# Mutating a nanobody against an archaeal PadR protein

The target is an archaeal transcription regulator PadR N-terminal domain-containing protein.

Target sequence: MCDSGNGCHEPQRCRHHMIRTNPERGWTQFLFLRLIHEKPMHGYQIMEELNKRGYLQKDRLEAGSVYTILRRMEHHGLMTSEWEEVADGPDRRVYTVTPEGAQILKEGLEIMLKRKALLDDLASYYRQRFQSTTG

Starting nanobody, numbered sequentially along the chain: EVQLVESGGGLVQAGGSLRLSCAASGFTSRIEFSYWYRQAPGKEREWVAAIDYNGDTDYADSVKGRFTISRDNSKNTVYLQMNSLKPEDTAVYYCNVEVPISRDGYRSYWGQGTQVTVSS

Predicted structure:
Amino acid sequence: MCDSGNGCHEPQRCRHHMIRTNPERGWTQFLFLRLIHEKPMHGYQIMEELNKRGYLQKDRLEAGSVYTILRRMEHHGLMTSEWEEVADGPDRRVYTVTPEGAQILKEGLEIMLKRKALLDDLASYYRQRFQSTTG
Amino acid sequence: EVQLVESGGGLVQAGGSLRLSCAASGFTSRIEFSYWYRQAPGKEREWVAAIDYNGDTDYADSVKGRFTISRDNSKNTVYLQMNSLKPEDTAVYYCNVEVPISRDGYRSYWGQGTQVTVSS
Repeated sequence: MCDSGNGCHEPQRCRHHMIRTNPERGWTQFLFLRLIHEKPMHGYQIMEELNKRGYLQKDRLEAGSVYTILRRMEHHGLMTSEWEEVADGPDRRVYTVTPEGAQILKEGLEIMLKRKALLDDLASYYRQRFQSTTG
Repeated sequence: EVQLVESGGGLVQAGGSLRLSCAASGFTSRIEFSYWYRQAPGKEREWVAAIDYNGDTDYADSVKGRFTISRDNSKNTVYLQMNSLKPEDTAVYYCNVEVPISRDGYRSYWGQGTQVTVSS
């Protein structure tokens, strides 16, 4: 039972399993893994990158939710964090992806590659049936 | 002055229960996240449970179903109800809270810890 992602019968594996087998259902965590895998980041940088790249709608991800998601991902072994001293501001948690987190990201990317072929087929059907120039 | 005071630790036989408390005082900002960690001798400190201001909870797999974290915002106190205790739960239990300083900045505060010993 992983309907909400919180009531899993195999709790240690529920959130990791979602990313491995169904990354679009764990989209926010999947994107966080990808961004932080590129380079270590703190929550403000992640929000800035998501907005810049247009990956998520702005009104669907609040700053407090980003912090909560990152802390939970760390507690479940996908990331580690350290406090970073900042010369002219408050100290911040900088996150790094763990080896387990990286493996989960890789497996999710492999699934996304497979699903890209399906989406390309559906897009071709849409263009053929609904976007023809009825000239 | 900011203080976190843990209490409720002690010696208990396997299968027993204990309730830990973490009383927070001196905070001028809302405590946004509260945690319990534990550290057994010779091991690294490990996360046990979390609760946020809204009451959303999360647990380490090793304690899920046996431990319950809760908070009383009117008393600024966080609790850990520990049931079905096992010898491997023996550790010093630490209260940890995080208080927002800025949009992405938090300050972390730790209690001094309370010993829990579970005898077989």

All structures and binding outcomes here are computed predictions, untested by experiment.

## Phe33 to Ala

What happens when the binder's Phe33, in CDR1, shrinks to alanine?

The mutant ranks better than the start and becomes the current lead. The phenyl ring lay against the target's Tyr67, whereas alanine only grazes Thr68. Elsewhere, binder Asp52 meets target Thr68, binder Asp104 forms a salt bridge with target Arg92, and the backbones of binder Tyr106 and target Asp91 form a hydrogen bond. Removing the ring may let the surrounding loops settle closer.

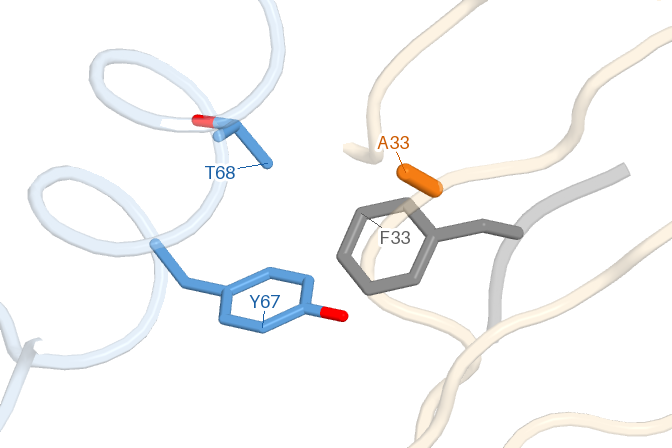
Phe33 to Ala, with the old side chain gray, the new one orange, and target residues Tyr67 and Thr68 blue. Here and below, any dashes link polar atoms that lie close in one sampled model; only those that persist from model to model count as bonds in the text.

## Asp52 to Tyr

How does the binder fare with tyrosine in place of Asp52 in CDR2?

Predicted binding is improved, and the mutation is kept. Aspartate touched only the target's Thr68, while tyrosine also reaches Arg72 and hydrogen bonds to His75, so the longer aromatic side chain seems to cover this helix better. The binder's Glu32 and Ala33 now touch target Tyr67, and its Tyr35 hydrogen bonds to that residue. In exchange, binder Tyr37 loses its hydrogen bonds to target Arg71 and His75, and binder Glu98 loses its salt bridge to Arg71.

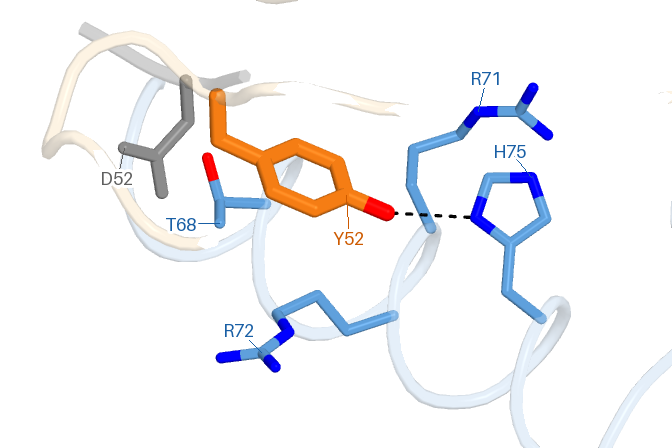
Asp52 to Tyr beside target residues Thr68, Arg71, Arg72 and His75.

## Ile101 to Leu

Does it matter if the binder's Ile101, in CDR3, becomes its isomer leucine?

This mutant ranks worse than the current lead, so isoleucine stays. Either side chain rests on the target's Pro90, but distant contacts shift. Binder Ala33 leaves target Tyr67, the backbone of binder Thr57 loses its hydrogen bond to target Arg72, and binder Asp58 leaves target His75, although binder Glu98 regains target Arg71. Moving the side chain's branch point may nudge the whole nanobody.

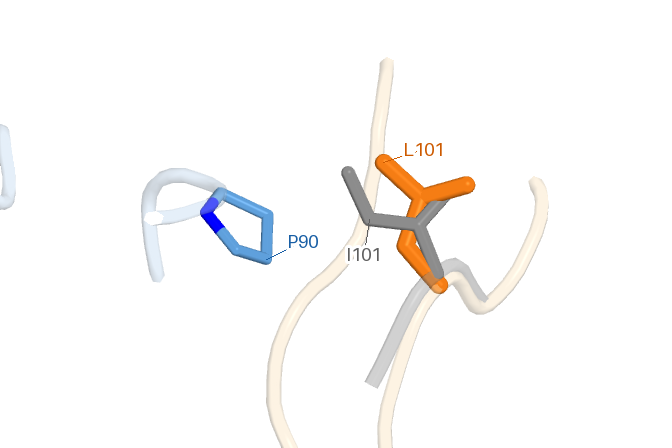
Ile101 to Leu beside target residue Pro90.

## Gly105 to His

What comes of replacing the binder's Gly105, in CDR3, with histidine?

Predicted binding is essentially unchanged, and the current lead keeps glycine. Where glycine only brushed the target's Pro90 and Asp91, histidine lies against both and against Arg92. That gain may be offset elsewhere, since binder Asp58 leaves target His75 and binder Arg103 loses a hydrogen bond to target Tyr44.

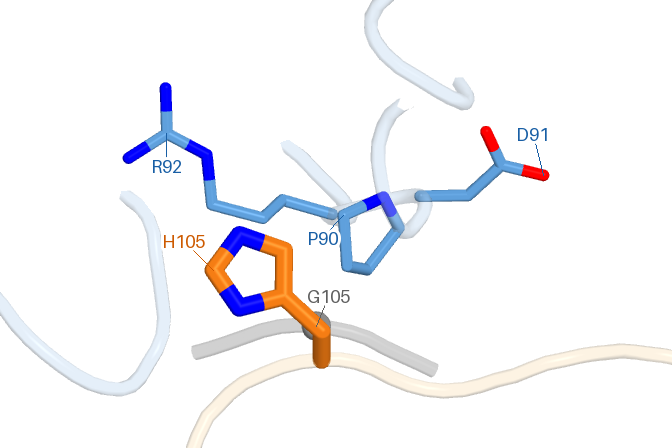
Gly105 to His with target residues Pro90, Asp91 and Arg92.

## Asp56 to Ala

What is the effect of changing the binder's Asp56, in CDR2, to alanine?

The mutant ranks better and takes over as the current lead. Aspartate formed a salt bridge with the target's Arg72, and alanine still touches that arginine without the charge pairing. Binder Asp58 also leaves target His75, and binder Arg103 loses its hydrogen bond to target Tyr44, so the contacts do not explain the gain. Possibly the salt bridge did not repay the cost of stripping water from the aspartate.

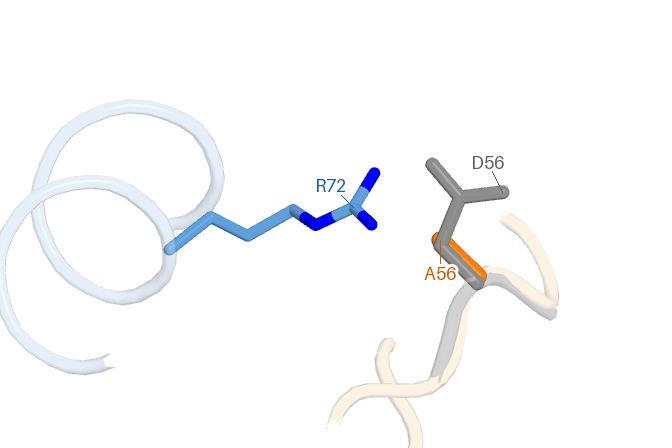
Asp56 to Ala beside target residue Arg72.

## Tyr106 to Gln

How does glutamine compare with the binder's Tyr106 in CDR3?

Predicted binding is greatly reduced, and tyrosine is retained. Glutamine still touches the target's Tyr67 and Trp83 and keeps the backbone hydrogen bond to Asp91, but a flexible amide probably fits these aromatic neighbours less well than a ring does. Target Tyr67 also loses its contact with binder Ala33 and its hydrogen bond with binder Tyr35, and binder Asp58 no longer lies against target Arg72. New contacts from the binder's Tyr35 and Glu98 to target Arg71 do not compensate.

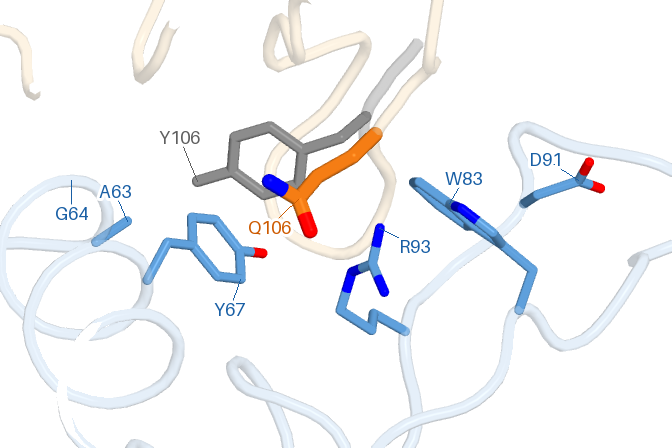
Tyr106 to Gln among target residues including Tyr67, Trp83, Asp91 and Arg93.

## Ala33 to Leu

What if the binder's Ala33, in CDR1, grows to leucine?

The mutant ranks far worse and is dropped. Leucine keeps alanine's contact with the target's Tyr67 and adds Arg71, yet the binder's Glu32 loses its contact with Tyr67 and its Tyr35 loses the hydrogen bond there. Binder Glu98 leaves target Trp83 and pairs with Arg71. Since alanine outranks both phenylalanine and leucine, bulk here probably keeps neighbouring residues from fitting around Tyr67.

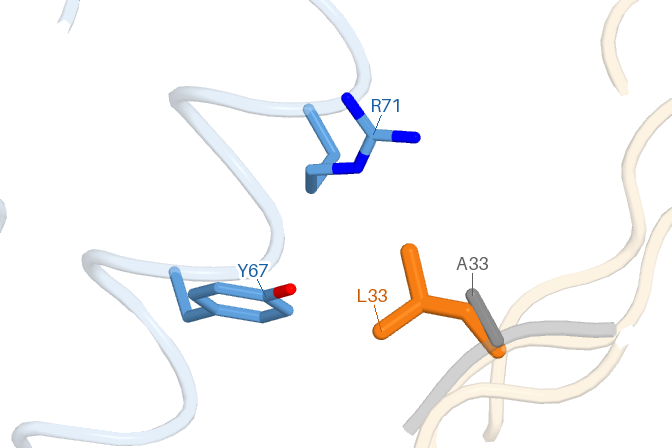
Ala33 to Leu with target residues Tyr67 and Arg71.

## Glu98 to Met

What follows when methionine replaces the binder's Glu98 in CDR3?

Predicted binding is sharply reduced, so glutamate stays. Glutamate hydrogen bonds to the target's Tyr67, lies against Trp83 and forms a salt bridge with Arg93. Methionine has a similar reach but no carboxylate, which is the likely problem. The mutant cannot be placed reliably on the target, so its own contacts are unknown.

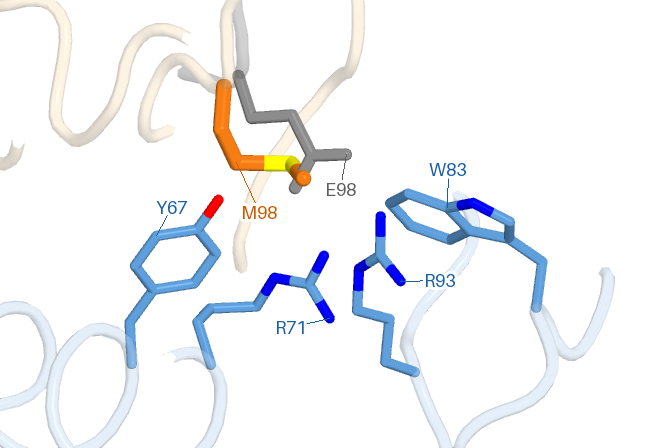
Glu98 to Met, overlaid on the earlier design's pose, with target residues Tyr67, Arg71, Trp83 and Arg93.

## Ser102 to Gly

How does the design respond when Ser102, in the binder's CDR3, becomes glycine?

It ranks about level with the current lead, which keeps serine. Serine touched the target's Pro90, and glycine has no lasting contact, while binder Asp104 gains a close contact with target Arg92. The serine side chain appears to contribute little.

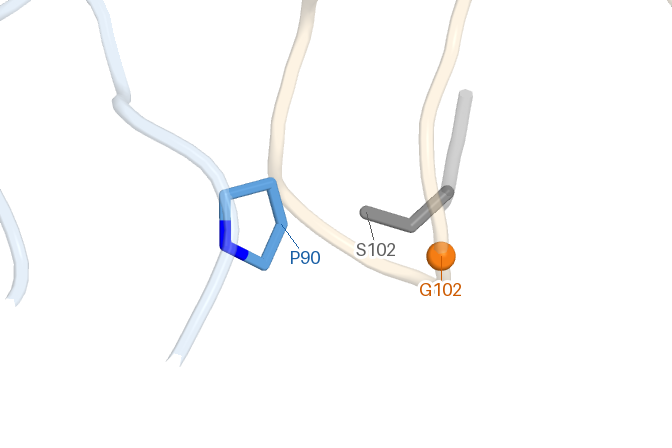
Ser102 to Gly near target residue Pro90.

## Arg30 to Pro

Where does a mutant with proline in place of the binder's Arg30, in CDR1, rank?

It ranks about the same and is not carried forward. The salt bridge to the target's Glu62 disappears, and proline finds no steady partner. Meanwhile the binder's Trp47, Tyr52 and Tyr53 gain contacts with the target's His76, Tyr67 and Gly64, respectively. Either these balance the loss or the salt bridge is worth little.

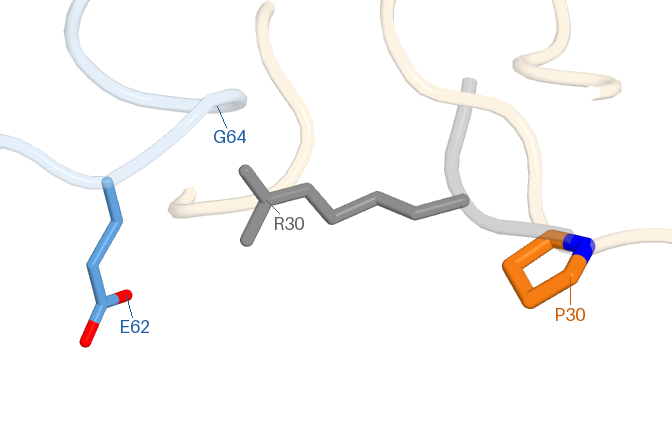
Arg30 to Pro with target residues Glu62 and Gly64.

## Tyr52 to Phe

What happens when the binder's Tyr52 loses its hydroxyl and becomes phenylalanine?

Predicted binding is about unchanged, and tyrosine remains. Phenylalanine gives up the hydrogen bond to the target's His75, but still covers Thr68, Arg71 and Arg72 and also touches Tyr67. This suggests that the ring supplies most of the benefit at this CDR2 position.

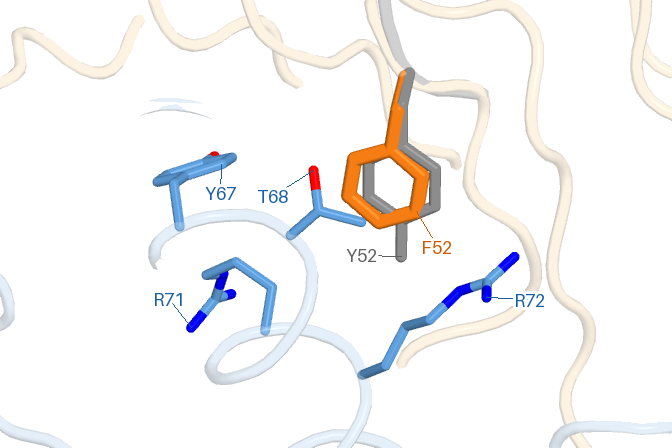
Tyr52 to Phe, with the old binder overlaid on the new pose, beside target residues Tyr67, Thr68, Arg71 and Arg72.

## Ser29 to Val

What does valine do in place of the binder's Ser29 in CDR1?

The ranking hardly moves, and serine is kept. Neither residue makes a persistent contact with the target, so the added hydrophobic surface presumably has nothing to act on.

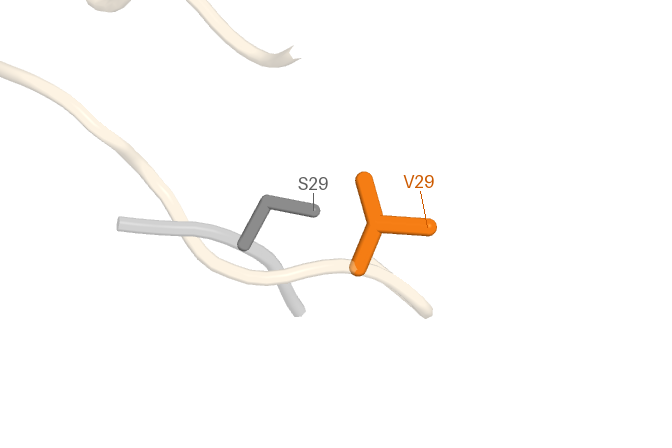
Ser29 to Val, with no target residue near enough to be drawn.

## Arg103 to Glu

What results from reversing a charge in the binder's CDR3, by changing Arg103 to glutamate?

The mutation leaves predicted binding much as it was and is not adopted. Both side chains lie against the target's Tyr44, which suggests that this contact depends little on charge. Salt bridges also appear from the binder's Asp61 and Lys64 to the target's Arg13 and Glu10, respectively, with no evident benefit.

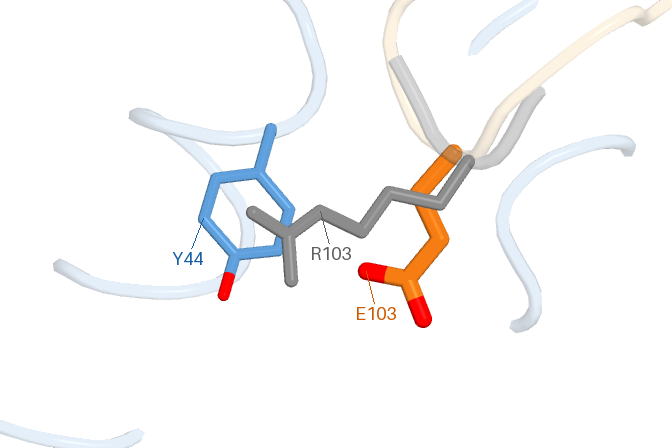
Arg103 to Glu beside target residue Tyr44.

## Tyr52 to Asp

With alanine now at position 56, what happens if the binder's Tyr52 returns to aspartate?

This mutant ranks far worse, so the current lead keeps tyrosine. Aspartate touches only the target's Thr68, giving up Arg71, Arg72 and the hydrogen bond to His75. The binder's Glu32, Ala33 and Tyr35 all lose their links to target Tyr67. Glu32 meets target Gly64 instead, and binder Tyr37 recovers its hydrogen bonds to Arg71 and His75. This largely undoes the earlier rearrangement, supporting the idea that a ring at position 52 helps seat CDR1.

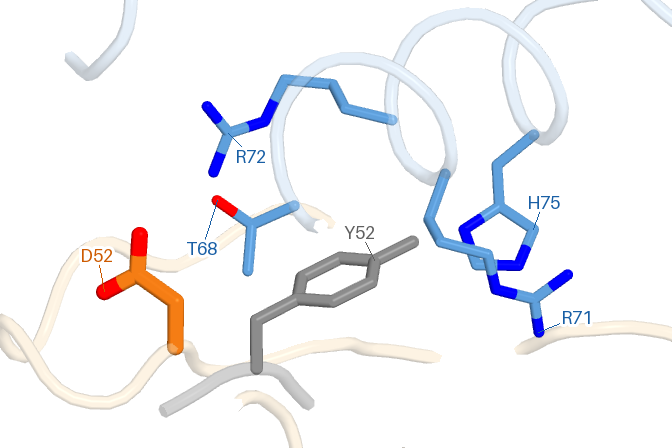
Tyr52 to Asp with target residues Thr68, Arg71, Arg72 and His75.

## Ala56 to Val

How does valine fare in place of the binder's Ala56 in CDR2?

The two rank about equally, and alanine stays. Both touch the target's Arg72. With valine, the binder's Trp47 and Tyr52 reach target His76 and Tyr67, respectively, and binder Arg103 regains its hydrogen bond to target Tyr44, for no net advantage. Either small nonpolar side chain seems to suit this position.

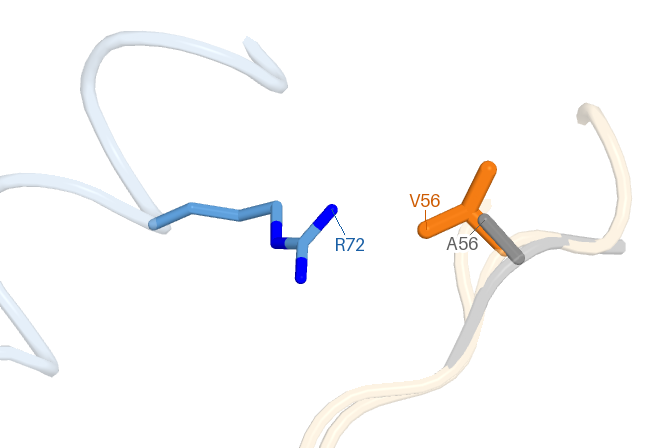
Ala56 to Val, with the old binder overlaid on the new pose, beside target residue Arg72.

## Glu98 to Ile

What about isoleucine in place of the binder's Glu98?

It ranks far worse than the current lead and is discarded. No dependable model of the complex emerges, so isoleucine's contacts cannot be described. Like methionine, it can supply neither the hydrogen bond to the target's Tyr67 nor the salt bridge to Arg93. Together these mutants suggest that hydrophobic bulk cannot replace the carboxylate, even beside target Trp83.

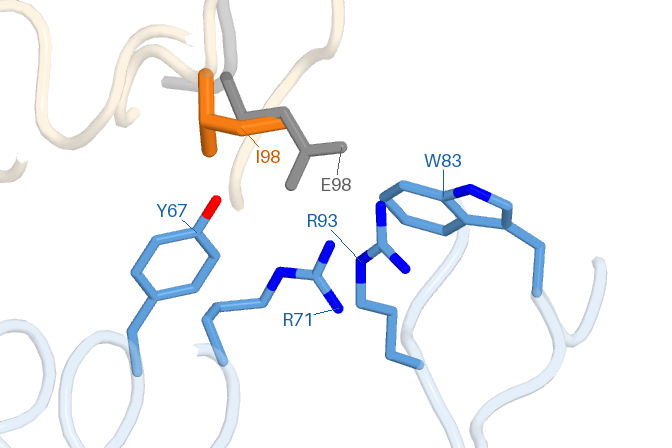
Glu98 to Ile, overlaid on the earlier design's pose, with target residues Tyr67, Arg71, Trp83 and Arg93.

## Ile101 to Val

What happens when the binder's Ile101 is shortened to valine?

Predicted binding is effectively unchanged, and isoleucine is retained. Valine preserves the contact with the target's Pro90. Valine and isoleucine both branch at the beta carbon, whereas the lower-ranked leucine branches farther out, so shape may matter more than size here.

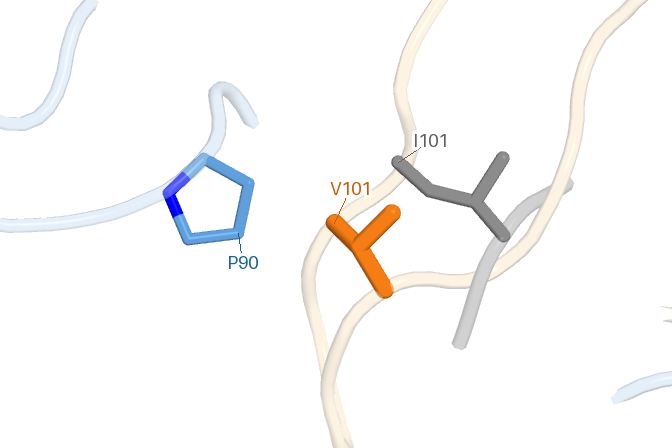
Ile101 to Val beside target residue Pro90.

## The design with Phe33 to Ala, Asp52 to Tyr and Asp56 to Ala

The best design carries these three mutations. It ranks far better than the start, and its interface is predicted with moderate confidence.

Final sequence: EVQLVESGGGLVQAGGSLRLSCAASGFTSRIEASYWYRQAPGKEREWVAAIYYNGATDYADSVKGRFTISRDNSKNTVYLQMNSLKPEDTAVYYCNVEVPISRDGYRSYWGQGTQVTVSS

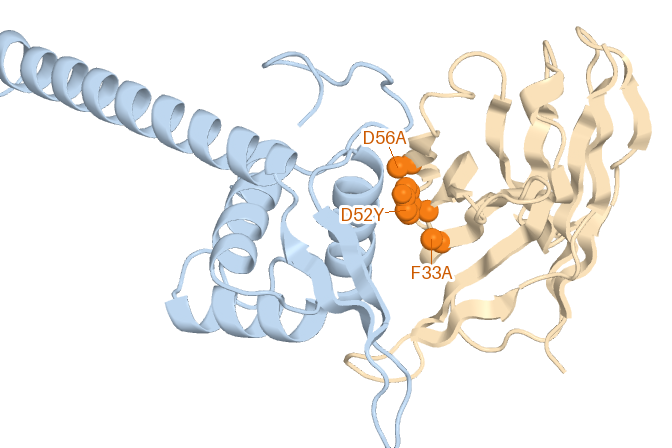
The final complex, with the target pale blue, the binder pale orange and the side chains that differ from the start as orange spheres.

## What this target wants from a binder

The predictions favor a binder that closes around the target's Tyr67 and covers the adjoining helix from Thr68 to His76. In the binder, that means a small residue such as alanine at 33, an aromatic ring at 52, and alanine or valine at 56 against target Arg72. The hydrogen bond from binder Tyr35 to Tyr67 looks worth preserving, since several much poorer mutants lose it, although Tyr35 itself is never mutated.

In the binder's CDR3, the predictions favor glutamate at 98 to link target Tyr67 and Arg93, tyrosine at 106 against target Tyr67 and Trp83, and isoleucine or valine at 101 against target Pro90. Binder positions 29, 30, 102, 103 and 105 each tolerate the one substitution tried, without gain.

The binder changes to avoid are bulk at 33, aspartate at 52 or 56, hydrophobic replacements at 98, leucine at 101 and glutamine at 106. An added contact or salt bridge does not by itself improve predicted binding, and it appears to matter less than keeping the fit around the target's Tyr67.